An antibody Fv against an ACT domain protein from Motiliproteus

The target was an ACT domain-containing protein from Motiliproteus, possibly just one domain of it. The site lay across two helices and their adjoining loops, mixing hydrophobic and charged residues. Everything said here about structures and binding comes from computational prediction, with nothing measured.

Target sequence: MHRQMTVVSQDRPGLLVEVTSLLAEAGIDIRDLDSQEVGGQQFLKLICSDYDRGLAVLTAVGFQVIAQETVLIRLEDRPGALAQVARQLAEESVAVRGISLIQQSEGVGLVAISSDNDRRVREIFADALIN

Starting Fv: VH: QVQLQESGPGLVAPSQSLSITCTVSGFSHTLYVDNWVRQPPGKGLEWLGMIHSGGSTNYNSALKSRLSISKDNSKSQVFLKMNSLHTDDTARYYCARWGVRIQDYWGQGTTVTVSS VL: DIVLTQSPASLSASVGETVTITCRASGNVYELLAWYQQKQGKSPQLLVYYANKLADGVPSRFSGSGSGTQYSLKINSLQPDDFGSYYCQHLLQGSTFGGGTKLEIK

Computed backbone of the complex, before any changes:
Amino acid sequence: MHRQMTVVSQDRPGLLVEVTSLLAEAGIDIRDLDSQEVGGQQFLKLICSDYDRGLAVLTAVGFQVIAQETVLIRLEDRPGALAQVARQLAEESVAVRGISLIQQSEGVGLVAISSDNDRRVREIFADALIN
Amino acid sequence: QVQLQESGPGLVAPSQSLSITCTVSGFSHTLYVDNWVRQPPGKGLEWLGMIHSGGSTNYNSALKSRLSISKDNSKSQVFLKMNSLHTDDTARYYCARWGVRIQDYWGQGTTVTVSS
Amino acid sequence: DIVLTQSPASLSASVGETVTITCRASGNVYELLAWYQQKQGKSPQLLVYYANKLADGVPSRFSGSGSGTQYSLKINSLQPDDFGSYYCQHLLQGSTFGGGTKLEIK
């Protein structure tokens, strides 16, 4: 199973060590790990040997974790940006189950999108895609 | 050596609010979860809620409307507030820090009696 | 909310016996399950975390096992110091304790 999850955190020294050490202590192997920094935030994209346990362990200690099925994009933080995303998805016949602004920092909004077609959402917002 | 110390009011009247402070010393790790747990006389442990080192909280759903957990990292303190007390809120109240690696630490607890 | 049901609620045993306490969860807790010992008049002490890992300083005669919704704590060769109360706890969002098991000397 190659399901990816994304840890979202303020950029800080030691985040990678904290996450990898926590998963190792829980007996969970990391099969793949990629790190990206955007707008003062750090994103750890990882594939665990056990997706559900990995997600549970990380969220139990308070990490913000974005599941595979949820699309994460960055937007300029301006009035109406979220409504514009919702309108565009409706025009593309994508049924949105949930859309929320999960963080705002340094003029950047992070938007989480749950839908019936996450592949299509990724295509539409490819230039803004984080995960 | 890690120590947790609860400080609370002892006796509180019904309908008033409870405030308990947990002071933590000797702990050097950055990743942890602080829990509040109570135990009525002669009864089992009841989890009240938690606050993560990053500040997010979770609460016992049956008590959530009456609970607030916060912290002050500069003073190494964690706070429990419970509103609208009933006599059945009489219990020993504990703070506990779970180091997510291999250790937990509990205070000795402080008794709170809710009585007229 | 996940409910933890411990069995038995009380247990009598002699020194040297082996006992097993169970904890059943109403939903999958993904092995985020801990066991605690509480001696009369004392604070709880962690015995087992992540279902099967012993906390520092805990004797190897204690062991935890289980996955999914079914978990157990086994105490081999009971010592006098082992009598007291035992609790399971899950650490998913919205945590809770089991109802407890009192282990008494026969």

Numbering runs sequentially along each chain, without an antibody numbering scheme. Binder residues are marked VH or VL, and unmarked residues belong to the target. Each variant was built on, and compared with, the best design so far, the incumbent.

The first variant, VL Y30H + VL L91G, was predicted to bind more weakly. VL Tyr30, in CDR-L1, had rested against Asp52, Arg53 and Ala56, while VL Leu91 in CDR-L3 only grazed Ala60. Both swaps removed side-chain bulk, but no reliable pose emerged to show which mattered.

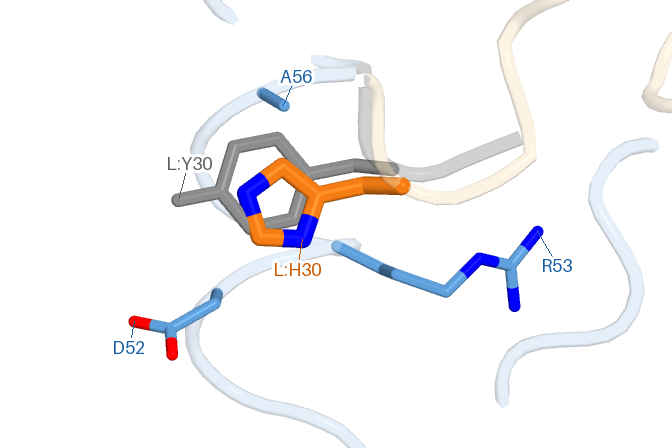
VL Y30H laid onto the earlier pose near Asp52, Arg53 and Ala56, with the old side chain gray, the new one orange and target residues blue. Each close-up shows one of several predicted models, with close polar atoms joined by dashes; a bond that most other predictions lack is treated as absent in the text.

With VL Y50Q, predicted affinity decreased sharply. The CDR-L2 tyrosine had lain against Glu25 and Ala26, and the variant could not be placed with confidence. A flexible, polar glutamine probably could not replace the broad ring covering that end of the helix.

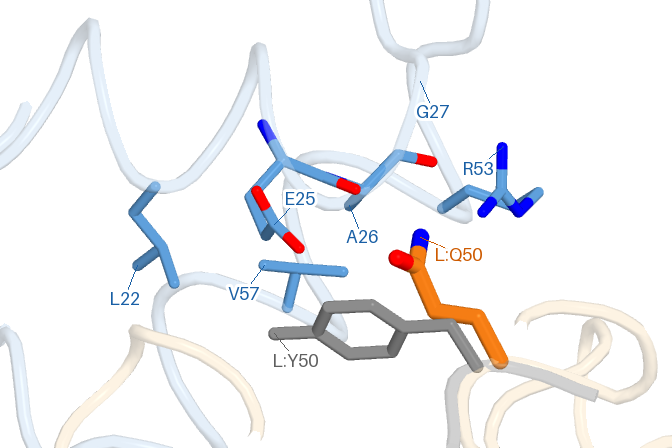
VL Y50Q laid onto the earlier pose, with Glu25, Ala26 and Val57 among the target residues drawn.

VH R101I + VL Y49I was expected to reduce affinity. VL Tyr49, a framework residue, had packed against Glu25 and hydrogen-bonded to it, and VH Arg101 in CDR-H3 had brushed the same glutamate. Two hydrophobic side chains may have made poor neighbours for a carboxylate, though the new pose was too uncertain to tell.

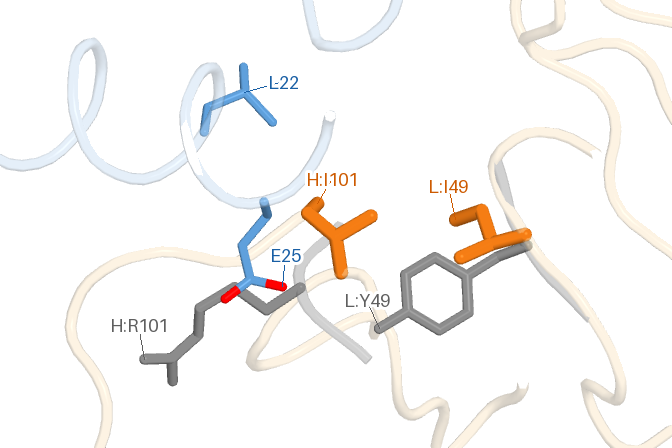
VH R101I + VL Y49I beside Leu22 and Glu25.

Predicted affinity increased with VL L92N. This CDR-L3 position barely reached Ala56 as either leucine or asparagine. Elsewhere, VH Leu31 gained packing against Glu18, while VH Val100 lost Leu22 and Val61. A polar residue may suit this peripheral spot, but the contacts did not clearly explain the gain. This variant became the incumbent.

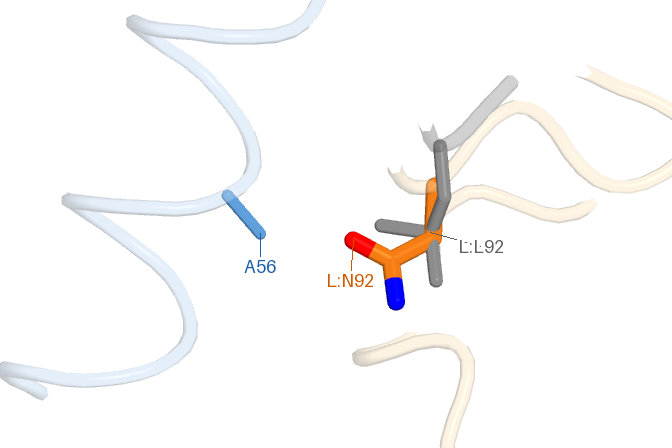
VL L92N next to Ala56.

VH L31V + VL Y30V was expected to be a much weaker binder. VH Leu31, in CDR-H1, had spanned Glu18 and Phe63, whereas valine met Gly62 and Phe63. VL Val30 only skimmed the residues the tyrosine had covered. Despite new contacts elsewhere, VH Thr30 lost its hydrogen bond to Glu18, and VH His52 lost its bond to the Ala60 backbone. Shortening side chains on both flanks seemed to loosen the whole fit.

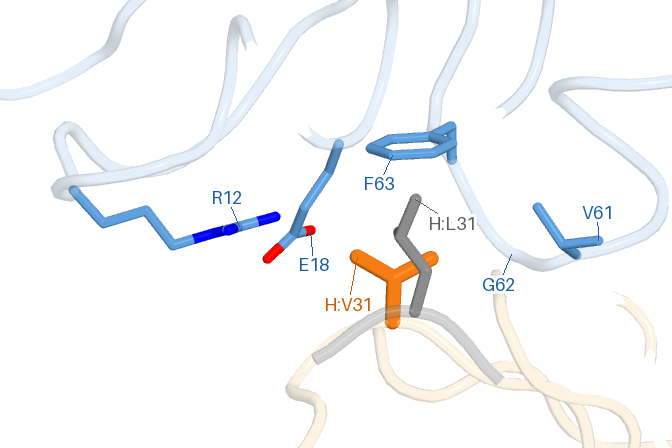
VH L31V near Glu18, Gly62 and Phe63, with the old binder laid onto the new pose.

VH L31Q + VL N92H was predicted to destabilize the complex. The glutamine kept Phe63 but let go of Glu18, and VL His92 stayed marginal to Ala56. VH His52 again lost its hydrogen bond to Ala60 and its packing on Val61. A polar amide plausibly suited this hydrophobic patch less well than leucine, although the two swaps could not be separated.

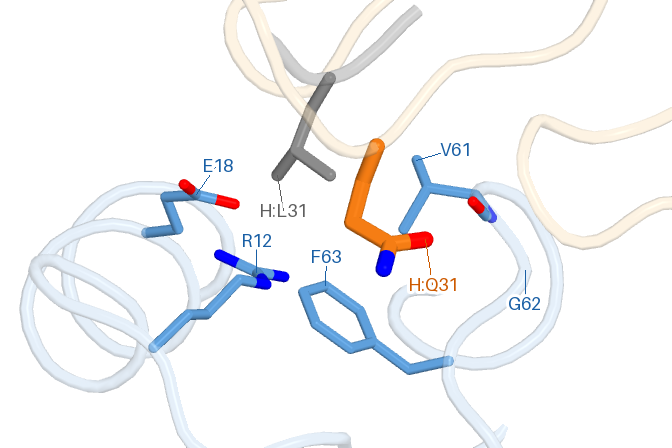
VH L31Q beside Glu18, Val61 and Phe63.

For VH H52N + VL L32A, predicted affinity decreased steeply. VH His52, in CDR-H2, had bonded to the Ala60 backbone and packed on Val61 and Gly62, but asparagine made only glancing contact. VL Leu32 had covered Ala56 and Val57, and alanine hardly reached Ala56. The pose shifted, bringing CDR-L3 against the target while breaking contacts with Arg53 and Glu25.

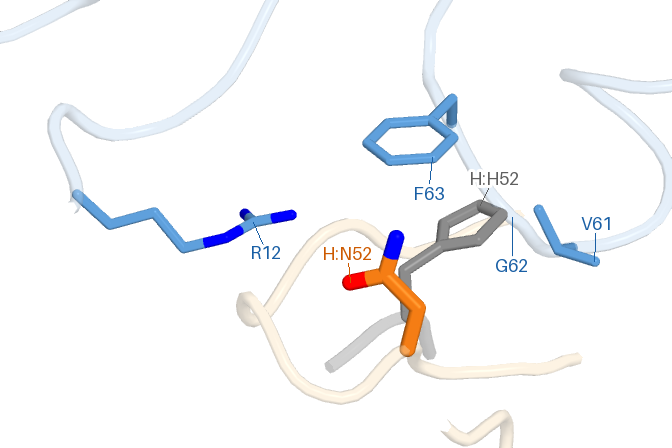
VH H52N near Val61, Gly62 and Phe63, with the old binder laid onto the new pose.

VH I102V + VL Y49R was predicted to bind more tightly. VH Val102 in CDR-H3 just reached Glu25, where isoleucine had made no lasting contact. VL Arg49 gave up the tyrosine's hold on Glu25 and formed no steady contact of its own. Meanwhile, VH Val100 settled against Ser21, and VL Tyr50 against Val57. Better seating of these neighbours, or positive charge near Glu25, may have helped, but neither swap could be credited alone. Both were carried into the new incumbent.

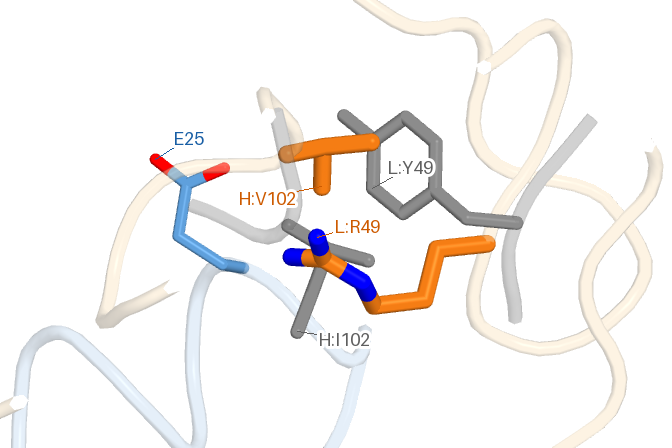
VH I102V + VL Y49R around Glu25.

VH V102L + VL L32A was expected to reduce affinity greatly. The valine had been at the fringe near Glu25, the leucine had covered Ala56 and Val57, and no dependable pose remained. This second large loss involving VL L32A suggested that the helix needed that hydrophobic bulk, though the swap had a partner both times.

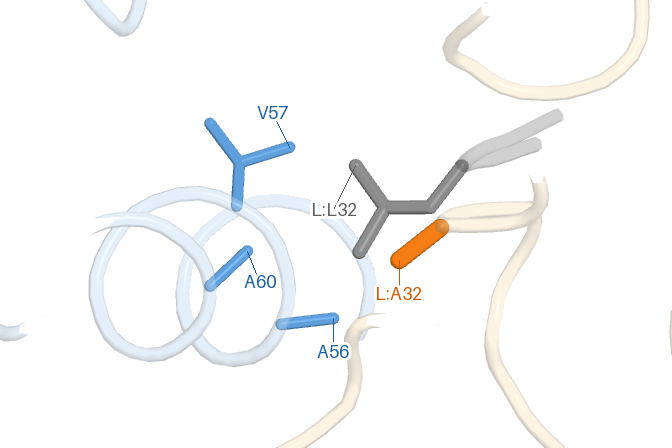
VL L32A facing Ala56, Val57 and Ala60.

VH L31I left predicted affinity essentially unchanged. Isoleucine packed on Glu18, Val61 and Phe63 just as leucine had, suggesting that size and hydrophobicity mattered more than exact shape. VH Thr30 added a hydrogen bond to Arg12, and VH Val100 regained Leu22, but the incumbent stayed.

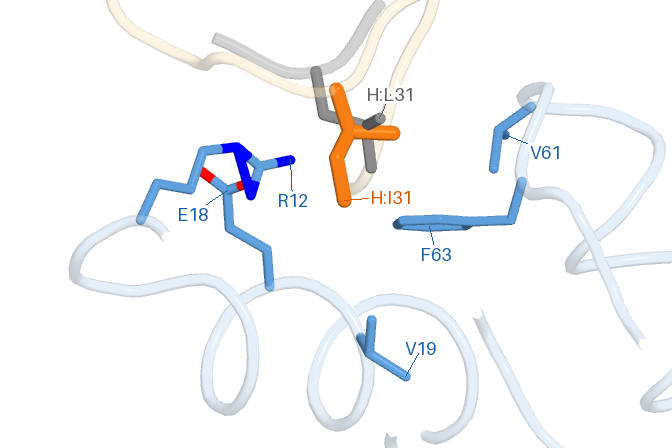
VH L31I among Glu18, Val61 and Phe63.

VL K53R was predicted to bind about as tightly as the incumbent. The CDR-L2 lysine had skimmed Glu25, Ala26 and Gly27, and arginine hydrogen-bonded to the Glu25 backbone. Such a bond at the rim may gain little over bonding to water.

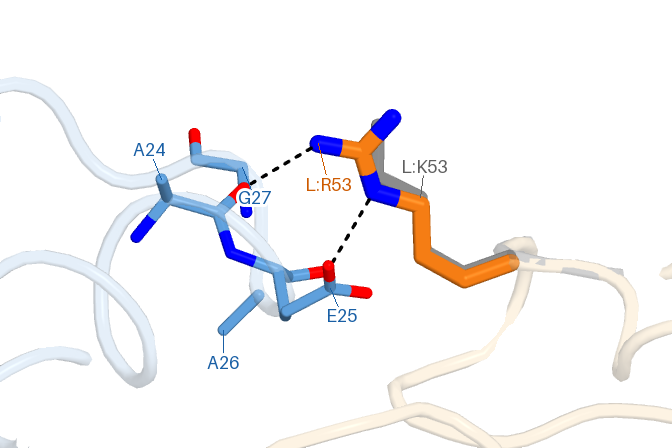
VL K53R alongside Glu25, Ala26 and Gly27.

With VH H52N + VH R101E, predicted affinity held steady. The asparagine replaced the histidine's bond to Ala60 with bonds to the backbone of Val61 and Gly62, while VH Leu31 lost Val61. VH Glu101 barely touched Glu25, like the arginine before it, which perhaps explained why charge reversal was tolerated. Asparagine could thus serve at VH 52, pointing further suspicion at VL L32A in their earlier pairing.

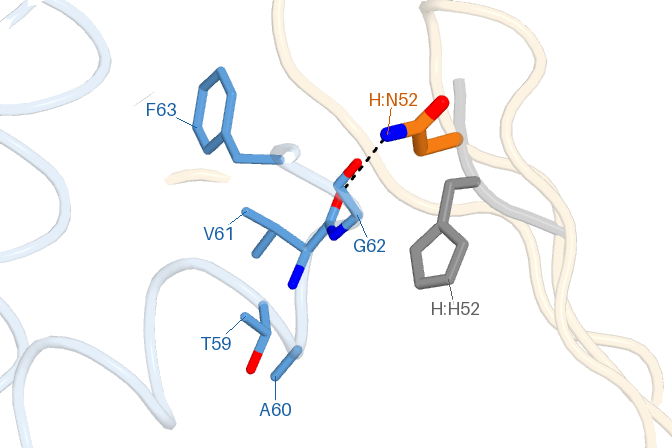
VH H52N by Ala60, Val61 and Gly62.

VH T30L + VL Y30W was expected to be neither a stronger nor a weaker binder. VH Thr30 had hydrogen-bonded to Glu18, and leucine kept a bond through its backbone while packing on Arg12, Gly14, Leu15 and Glu18. VL Trp30 retained Asp52 and Ala56 but lost Arg53, and VH Leu31 traded Val61 for Leu15. Gains and losses may have cancelled.

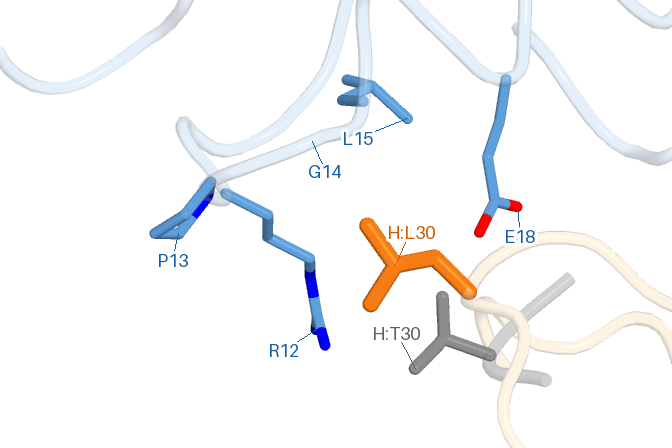
VH T30L near Arg12, Gly14, Leu15 and Glu18.

VL E31D made no appreciable difference to predicted affinity. Like the CDR-L1 glutamate, the shorter aspartate packed against Arg53 and formed a salt bridge with it. The long, flexible arginine could apparently meet either acid.

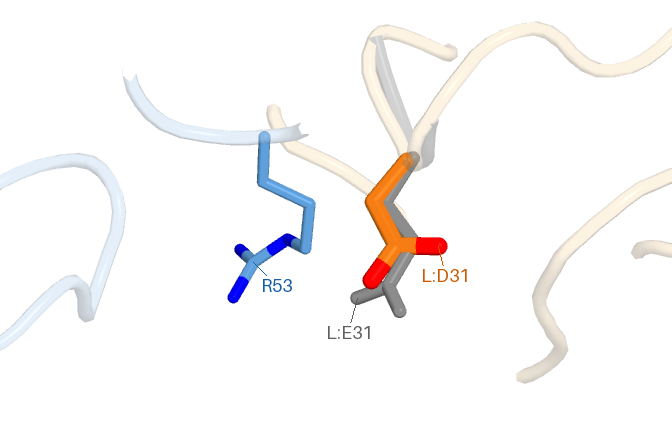
VL E31D opposite Arg53.

VL Y30I was predicted to bind more weakly. Isoleucine kept Asp52 and Arg53, and its backbone bonded to Arg53, but it lost the tyrosine's contact with Ala56. VL Glu31 also came close to the like-charged Asp50. This single swap supported the inference that the position needed a large ring to span the helix.

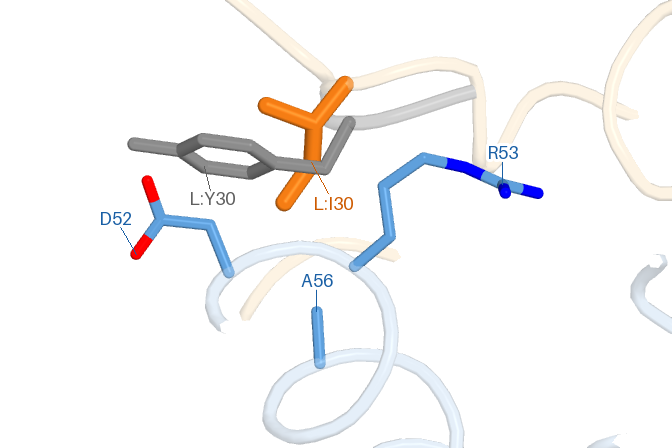
VL Y30I against Asp52, Arg53 and Ala56.

Predicted affinity stayed about the same with VH T30S. Serine preserved the hydroxyl and the hydrogen bond to Glu18, and added one to Arg12. The threonine's methyl group seemed dispensable, and the incumbent was kept.

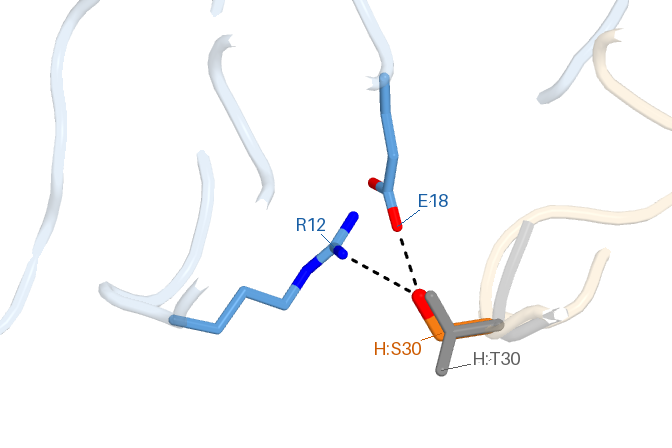
VH T30S with Arg12 and Glu18.

The best design overall carried VH I102V + VL Y49R + VL L92N. It was predicted to bind far more tightly than the start, with moderate confidence in the modelled interface.

Final Fv: VH: QVQLQESGPGLVAPSQSLSITCTVSGFSHTLYVDNWVRQPPGKGLEWLGMIHSGGSTNYNSALKSRLSISKDNSKSQVFLKMNSLHTDDTARYYCARWGVRVQDYWGQGTTVTVSS VL: DIVLTQSPASLSASVGETVTITCRASGNVYELLAWYQQKQGKSPQLLVRYANKLADGVPSRFSGSGSGTQYSLKINSLQPDDFGSYYCQHLNQGSTFGGGTKLEIK

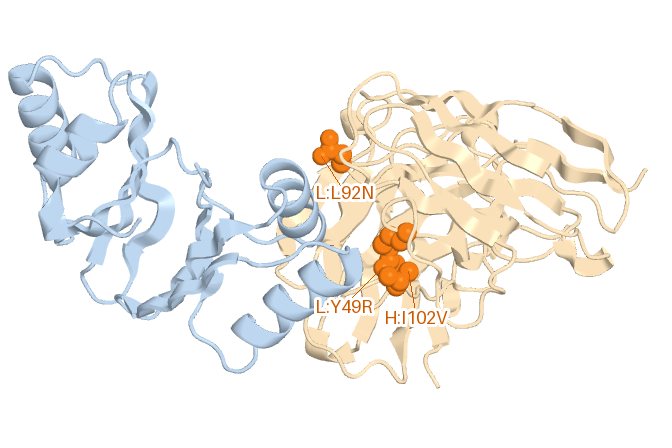
The final complex, with the target pale blue, the binder pale orange and side chains changed from the start as orange spheres.

So what did this target want? The predictions favored large aromatics at VL 30, over Asp52, Arg53 and Ala56, and at VL 50, over Glu25, Ala26 and Val57. Between them, they favored leucine at VL 32, with either acid at VL 31 pairing with Arg53. On the other flank, they favored leucine or isoleucine at VH 31 against Val61 and Phe63, with VH Val33 and VH Trp98 also covering Val61. Histidine or asparagine at VH 52 could bond to the target backbone, and VH 30 accepted several ways of bonding to Glu18.

The predicted gains came from the margins, with asparagine at VL 92 and the pairing of VH Val102 with VL Arg49, while extra hydrogen bonds at the rim brought no clear benefit. The predictions argued against replacing the VL 30 and VL 50 rings with smaller side chains and, on evidence from paired swaps only, against trimming VL 32, making VH 31 smaller or polar, or putting isoleucine at both VH 101 and VL 49.